# Designing a nanobody against thiamine biosynthesis protein S

The surface this nanobody covers is a patch of helices and neighboring loops, where aromatic side chains lie among acidic ones. It belongs to thiamine biosynthesis protein S from Rhodophyta, the red algae.

Target sequence: MNYLYLKIAGMNISCKTESKKISVEINGESFNCVSPISLYSLLEYLDFNISTVIIEHNATIISHENLYFVELKNNDKVEVVTIVGGG

Starting nanobody: EVQLVESGGGLVQPGGSLTLSCAASGFSLEYSRSAWYRQAPGKKRELVAGIYYYDSKDYADSVKGRFTISRDNAKNSVYLQMNSLRAEDTAVYYCAAKDRLTEDDDDEIYWGQGTLVTVSS

Co-folded model of the target and the binder:
């Protein structure tokens, strides 16, 4: 028995982890992205200025410091509200 | 007991390089989400670079092409290679991690004590 296959294919076997496409709704619009991806990364890709927004993930407000640690999942719903200075 | 211990900070000239290390104990970084943050005086702590469990990496725009994050699962450590350092990179650098295996969004993010990087001529 050659266990070298387990080492060579280790990511597919030993980790049981995979890259996959997911759909995330942001402000009512669907976006396709490749998992794993953080909420921080998706918002940066979409060119949001994170310092100027309030972010809800599945109805929970997420602080800016924690955005990187929110891993997006299929069918997640994100609301991004721009903080508008009315003067 | 969970600990993250940073090392490798110091004084360096502009254009220089440093390697920061973060050793974890009490949980496995292989199945965690890890990142380096930094905080300059008078500023909020900001993400510098992060690494997820598929070698999926992310970088702040200000460090792209200059910094590289990596993980050594055998040493349970995360590294930040910093090249082409600039004065604006001066900050206390923090290692942070959240254990994926618990998969609880309420779980605490673990933080290290920080290591100071000063870029000055």
């Amino acid at each position: 028995m050659n266990y070298l296959y387990l080492k060579i294919a280790g990511m597919n076997i030993s980790c049981k982890t995979e890259s996959k496409k997911i759909s995330v709704e942001i402000n009512g619009e669907s976006f396709n992205c490749v998992s794993p991806i953080s909420l921080y990364s998706l918002l940066e890709y979409l060119d949001f200025n994170i310092s100027t927004v309030i972010i809800e993930h599945n109805a929970t407000i997420i602080s800016h410091e924690n955005l990187y640690f929110v891993e997006l999942k299929n069918n997640d719903k994100v609301e991004v509200v721009t903080i508008v200075g009315g003067g | 007991e969970v600990q993250l211990v940073e090392s490798g900070g110091g004084l360096v000239q502009p254009g220089g390089s440093l390697t920061l290390s973060c050793a974890a104990s009490g949980f496995s970084l292989e199945y965690s989400r890890s990142a380096w943050y930094r905080q300059a005086p008078g500023k909020k702590r900001e993400l510098v670079a992060g690494i997820y469990y598929y070698d999926s990496k992310d970088y702040a725009d200000s460090v792209k092409g200059r910094f590289t994050i990596s993980r050594d699962n055998a040493k349970n450590s995360v590294y930040l290679q910093m090249n082409s350092l600039r004065a604006e990179d001066t900050a206390v650098y923090y290692c942070a991690a959240k254990d994926r295996l618990t998969e609880d969004d309420d779980d605490e993010i673990y933080w290290g004590q920080g290591t100071l990087v000063t870029v000055s001529s």

All structures here come from modelling, and all effects on binding are predictions drawn from those models, not measurements. Numbering is sequential along each chain, with no antibody scheme.

At the start, target Tyr68 lies against binder Ala35, Leu47, Tyr52 and Asp58, while target Phe69 meets binder Arg33, Tyr37, Ala96, Lys98 and Ile109. The framework thus takes part alongside the three variable loops, CDR1 to CDR3. Every substitution below is in the binder and is made on the best design so far.

1. Problem: What happens when CDR3 takes the substitution Leu101 to Arg? Solution: Predicted affinity is about the same, so the starting design stays. Neither side chain keeps hold of the target. The pose shifts, trading hydrogen bonds to target Tyr68 and Phe69 for new packing, apparently an even exchange.

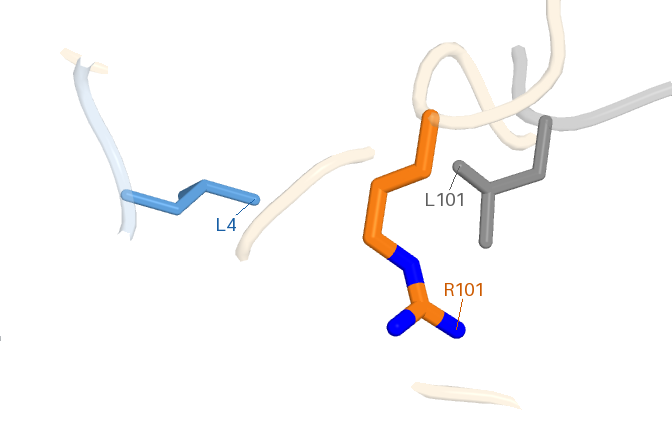
Leu101 to Arg, with the old side chain in gray, the new one in orange and target Leu4 in blue. Only one of the repeated predictions is pictured each time, with dashes for its possible hydrogen bonds; the text follows the consensus of the predictions, so the two can differ.

2. Problem: How do Tyr54 to His and Asp58 to Asn in CDR2 fare with Ala96 to Phe in CDR3? Solution: The variant ranks far worse and cannot be placed reliably on the target. Binder Ala96 lies against target Phe69, where an added ring may not fit. Disturbing the packing of Tyr54, or the hydrogen bond from Asp58 to target Ser41, could also contribute.

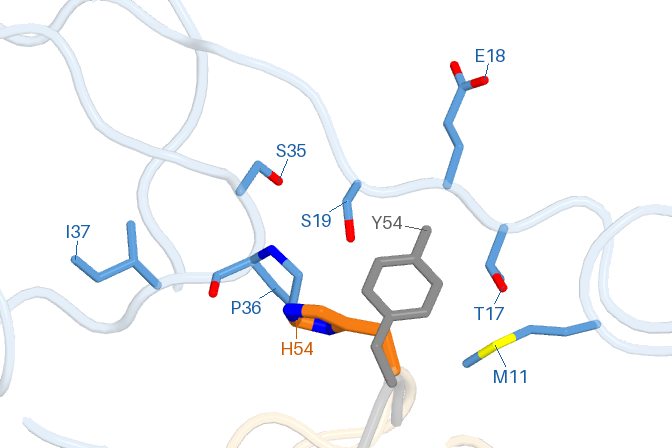
Tyr54 to His, laid onto the earlier pose, near target Thr17, Glu18 and Pro36.

3. Problem: What about Tyr54 to Met, Ala96 to Tyr and, further along CDR3, Glu103 to Trp? Solution: This is a far poorer predicted binder, with no trustworthy arrangement of the complex. Any relief from removing the negative charge near target Glu71 is evidently outweighed. Crowding at binder position 96 is again plausible, though it is not tested alone.

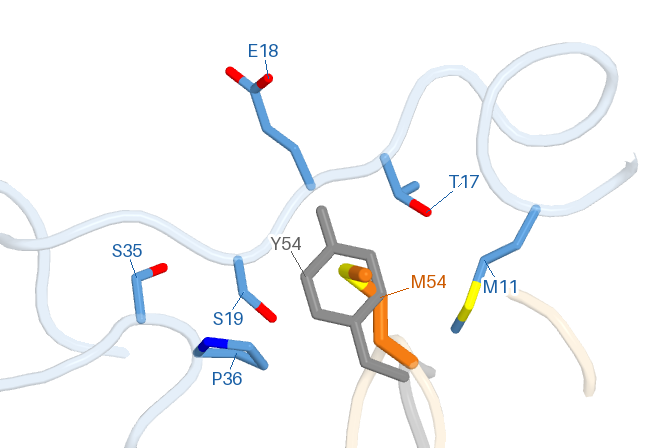
Tyr54 to Met, laid onto the earlier pose, near target Thr17, Glu18 and Pro36.

4. Problem: Where do Gly50 to Val, Tyr54 to Ser and Asp58 to Met, all in CDR2, lead? Solution: Predicted affinity is far lower, and the binder's placement is uncertain. Binder Gly50 and Asp58 both adjoin target Tyr68, the glycine through a backbone hydrogen bond. Valine may take space that the ring needs, but the other substitutions could share the blame.

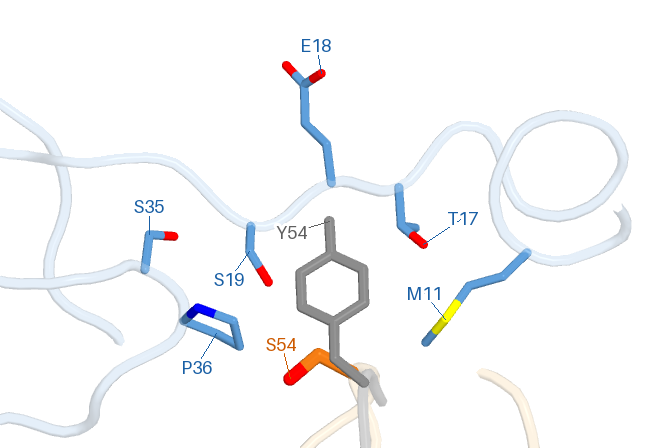
Tyr54 to Ser, superimposed on the earlier pose, with target Thr17, Ser19 and Pro36.

5. Problem: What does reversing a charge in CDR1, Arg33 to Glu, do? Solution: It is computed to be highly unfavorable, and no dependable pose emerges. The arginine rests on target Phe69 and hydrogen-bonds to its backbone. Glutamate cannot donate that bond and probably repels nearby target Glu71.

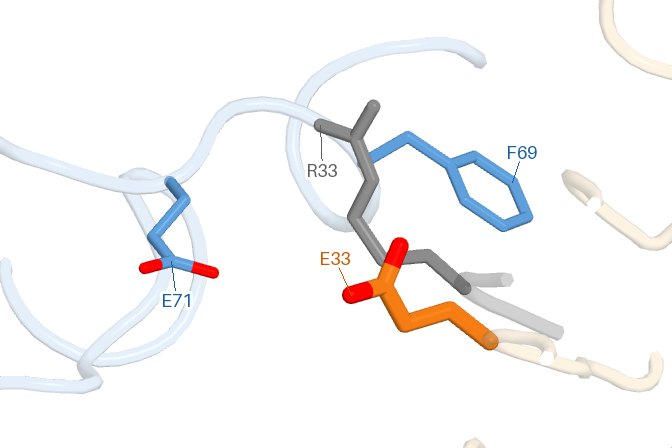
Arg33 to Glu beside target Phe69 and Glu71.

6. Problem: How does a variant with Tyr52 to His in CDR2, Tyr54 to Asp and Glu103 to Asp compare? Solution: It ranks about level and is not kept. In a shifted pose, most packing by the two tyrosines disappears, but His52 hydrogen-bonds to target Glu71 and binder residue 103 no longer sits near that acid. These changes may offset one another, and neither tyrosine seems essential.

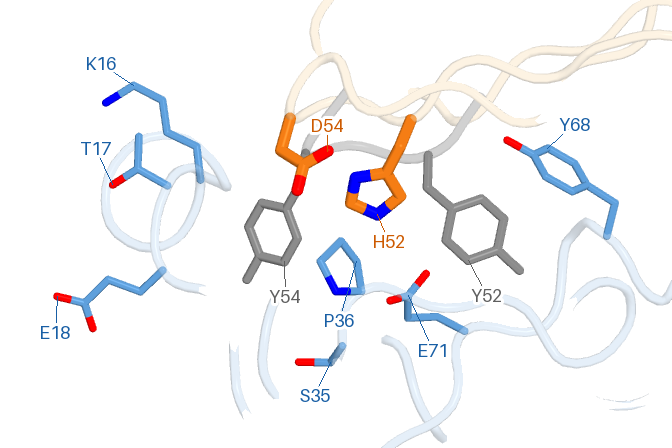
Tyr52 to His and Tyr54 to Asp, with target Pro36, Tyr68 and Glu71.

7. Problem: What follows from Asp107 to Gly in CDR3? Solution: Predicted affinity is higher, and Gly107 is carried forward. Neither residue has a lasting contact with the target, so the effect appears indirect, perhaps through a more flexible or less negative loop. As the pose moves, binder Asp58 reaches target Tyr40, and binder Lys98 gains a hydrogen bond to the backbone of target Phe69 while Arg33 loses its own.

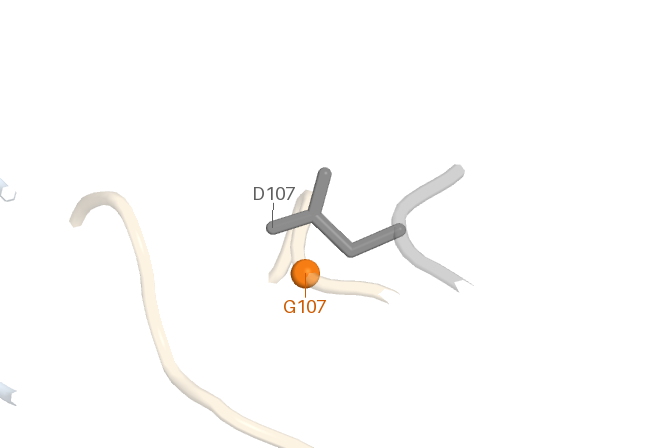
Asp107 to Gly, with the old binder laid onto the new pose and no target residue near enough to draw.

8. Problem: And Thr102 to Ile, in the same loop? Solution: The variant ranks worse. Neither side chain engages the target steadily, but the pose changes. Binder Arg100 loses a salt bridge to target Glu71 and Asp58 leaves target Tyr40, losses that new packing elsewhere seemingly fails to repay.

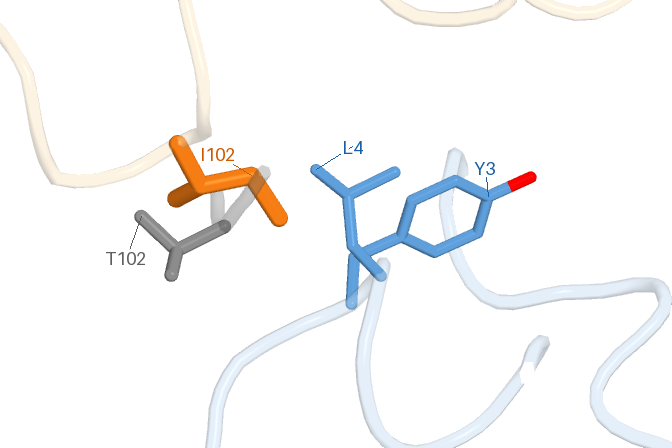
Thr102 to Ile, with target Tyr3 and Leu4.

9. Problem: What comes of combining Tyr52 to Asn, Tyr54 to Leu and Glu103 to Asp? Solution: The result is a better predicted binder, and all three join Gly107. Leu54 lies against target Thr17, Ser19 and Pro36 without the tyrosine's hydrogen bonds, Asn52 only grazes the surface, and Asp103 stays clear. In the adjusted pose, binder Arg33 hydrogen-bonds to target Tyr68 and Ala35 meets target Phe69. Smaller CDR2 side chains may let the center seat better, though no single substitution can take the credit.

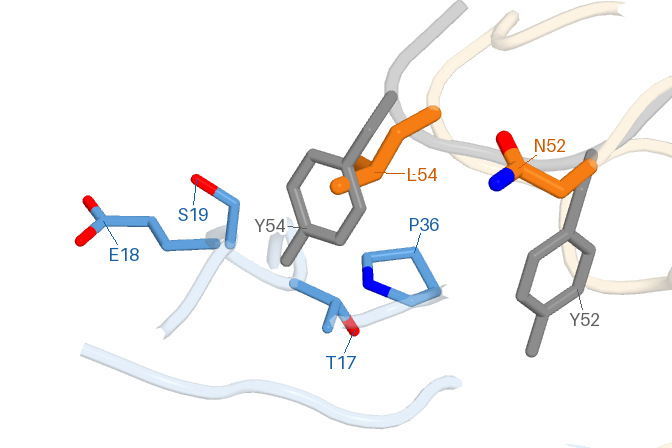
Tyr54 to Leu and Tyr52 to Asn near target Thr17, Ser19 and Pro36, with the old binder laid onto the new pose.

10. Problem: What if CDR1 takes the polar but neutral substitution Arg33 to Gln? Solution: Predicted affinity is lower. By now the arginine touches target Ser38, Tyr68 and Phe69, hydrogen-bonds to that tyrosine and forms a salt bridge with target Glu71. Glutamine retains only the Phe69 contact, suggesting that reach and charge both matter.

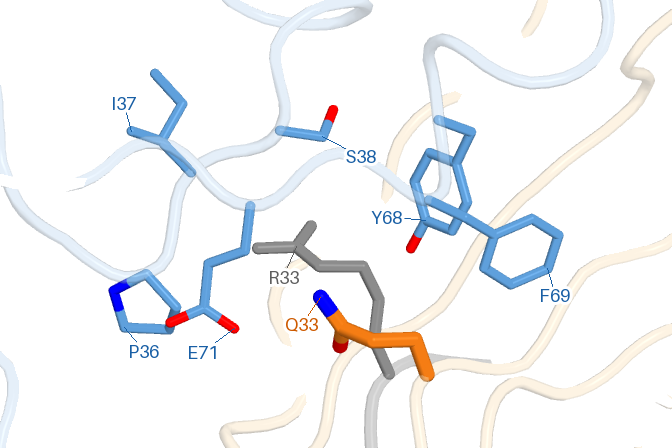
Arg33 to Gln among target Ser38, Tyr68, Phe69 and Glu71.

11. Problem: How does the design respond to Ser34 to Phe in CDR1, Leu54 to Gly and Thr102 to Gln? Solution: It ranks far worse. Glycine gives up the leucine's packing around target Pro36, Phe34 merely brushes target Tyr68 and Phe69, and Gln102 finds no stable partner. Lost packing may contribute, but Asp54 made little contact in a tolerated variant, so strain from the bulky Phe34 is another candidate.

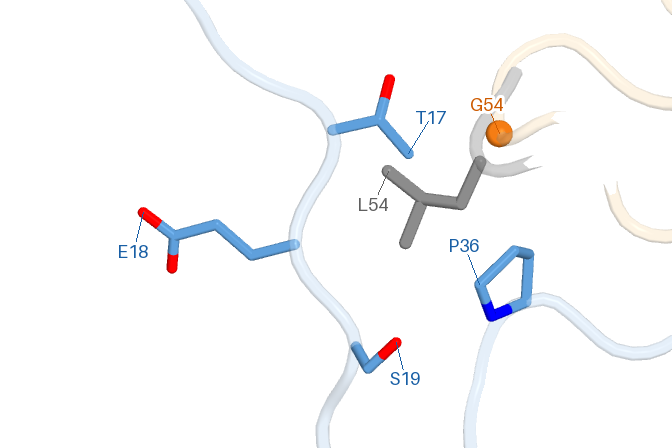
Leu54 to Gly beside target Thr17, Ser19 and Pro36.

12. Problem: What is the effect of Asp58 to Tyr, with Ala96 to Ile and Lys98 to Leu in CDR3? Solution: The combination is computed to be unfavorable. The pose shifts, and Tyr58 hydrogen-bonds to target Tyr40 in place of Ser41. Ile96 and Leu98 still touch target Phe69, but the lysine's bond to its backbone is gone. Extra hydrophobic bulk seems a poor replacement for the original polar contacts.

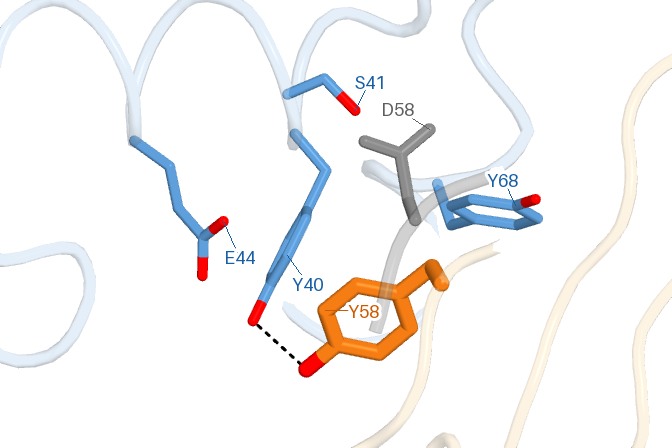
Asp58 to Tyr among target Tyr40, Ser41, Glu44 and Tyr68.

13. Problem: Suppose Asp58 to Tyr comes instead with Tyr31 to Phe and Arg33 to Ile in CDR1? Solution: This is a poorer predicted binder. Phe31 reaches target Tyr3, and Tyr58 hydrogen-bonds to target Glu44. Ile33 still lies against target Tyr68, Phe69 and Glu71 but can make neither the arginine's hydrogen bond nor its salt bridge, a likely cost given the glutamine result.

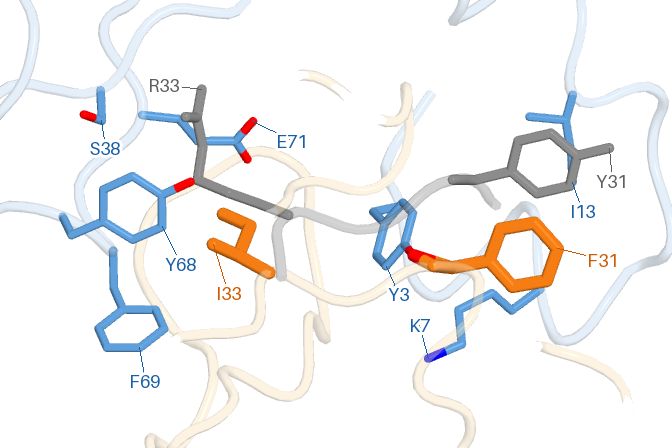
Arg33 to Ile and Tyr31 to Phe, with target Tyr3, Tyr68, Phe69 and Glu71.

14. Problem: Where does Arg100 to Tyr in CDR3 leave the design? Solution: Predicted affinity hardly changes, and arginine stays. The tyrosine exchanges contact with target Leu4 for contact with Glu71 and a hydrogen bond to the Phe69 backbone. Binder Ala35 and Leu54 lose some packing, which may cancel the gain.

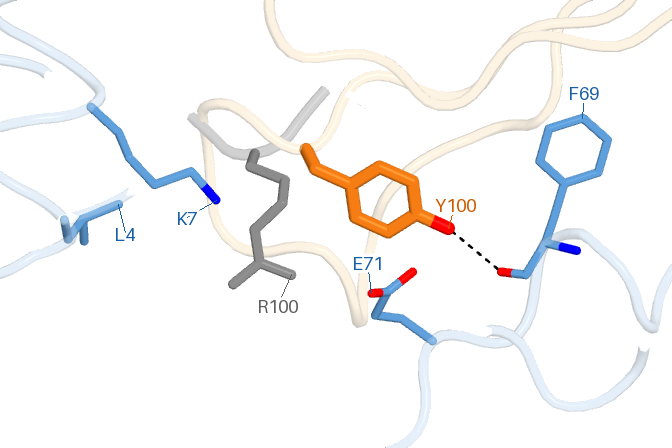
Arg100 to Tyr, with target Leu4, Phe69 and Glu71.

15. Problem: What about Asp103 to Glu, restoring the starting residue? Solution: The substitution is computed to be roughly neutral and is not adopted. The longer side chain forms a salt bridge with target Lys20. Such pairs often yield little when water already solvates both charges, which may be the case here.

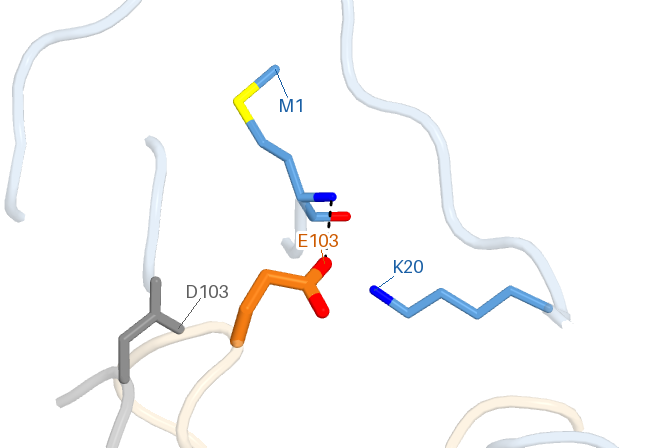
Asp103 to Glu near target Met1 and Lys20, with the old binder laid onto the new pose.

16. Problem: How do Arg33 to Lys, Gly50 to Ala and Ala97 to Val, one in each CDR, turn out? Solution: The variant ranks far worse, with no convincing placement on the target. Lysine keeps the charge but lacks arginine's flat, hydrogen-bonding tip. Binder Gly50 and Ala97 lie just within reach of target Tyr68 and Phe69, respectively, so enlarging them could cause crowding. These possibilities cannot be separated.

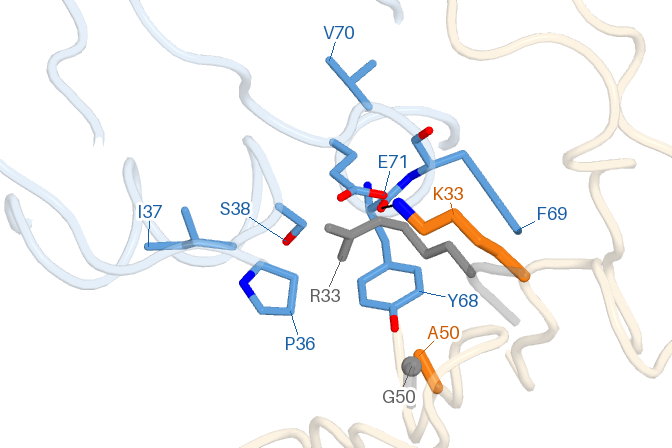
Arg33 to Lys and Gly50 to Ala, with target Ser38, Tyr68, Phe69 and Glu71.

17. Problem: What happens with Arg100 to Met, Leu101 to Arg and Thr102 to Tyr, side by side in CDR3? Solution: Predicted affinity is higher, and all three are kept. Met100 settles against target Glu71, which also gains packing and a hydrogen bond from binder Tyr53. Arg101 and Tyr102 make no persistent contact. Closer engagement of that glutamate may outweigh losses elsewhere, including the hydrogen bond from binder Arg33 to target Tyr68, but the credit belongs to the set.

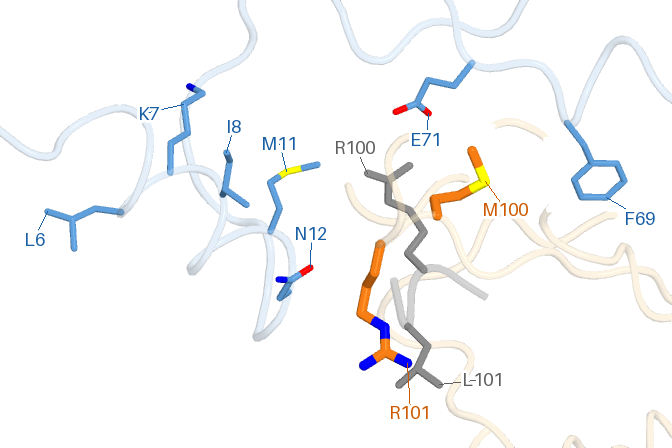
Arg100 to Met and Leu101 to Arg, with target Ile8, Phe69 and Glu71.

18. Problem: What does Asn52 to Trp do in CDR2? Solution: It is computed to be strongly unfavorable. Tryptophan spreads over target Pro36, Ile37, Ser38, Tyr68, Phe69 and Glu71, where asparagine made only glancing contact. However, the pose shifts, binder Arg33 comes off target Ser38 and Tyr68, and Met100 leaves target Glu71. The large ring probably displaces more valuable interactions than it supplies.

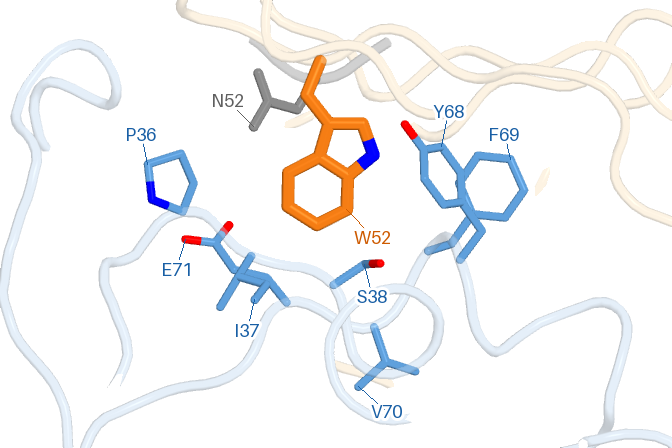
Asn52 to Trp among target Pro36, Ser38, Tyr68 and Glu71.

The best design overall is variant 17, a far better predicted binder than the start, although its modelled interface is only moderately certain. It carries Tyr52 to Asn, Tyr54 to Leu, Arg100 to Met, Leu101 to Arg, Thr102 to Tyr, Glu103 to Asp and Asp107 to Gly.

Final sequence: EVQLVESGGGLVQPGGSLTLSCAASGFSLEYSRSAWYRQAPGKKRELVAGINYLDSKDYADSVKGRFTISRDNAKNSVYLQMNSLRAEDTAVYYCAAKDMRYDDDDGEIYWGQGTLVTVSS

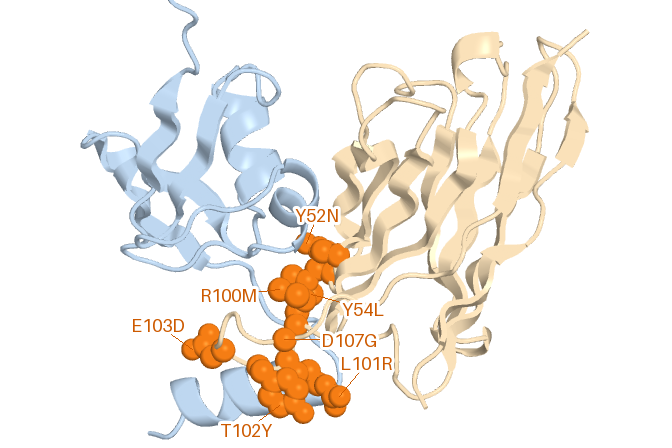
The whole final complex, with the target in pale blue, the binder in pale orange and side chains that differ from the start as orange spheres.

What, then, does this target want? The predictions favor a binder that encloses target Tyr68 and Phe69 and complements the acids beside them. Binder Ala35, Leu47, Asp58 and the Ile51 backbone hold the tyrosine, while Tyr37, Ala96, Lys98 and Ile109 surround the phenylalanine. Framework Tyr37, Arg45 and Trp111 engage target Glu65, though they are never varied. The clearest preference is for arginine at binder position 33, spanning both rings and pairing with target Glu71, which binder Tyr53 and Met100 also contact.

The predictions also favor a modest side chain at binder position 52 and glycine at 107. On the weaker evidence of combined substitutions, they favor leucine at 54, small residues at 50 and 96, and retaining Asp58 and Lys98. They disfavor an acid at 33 and added bulk around the target's two central rings, even when that bulk creates new contacts.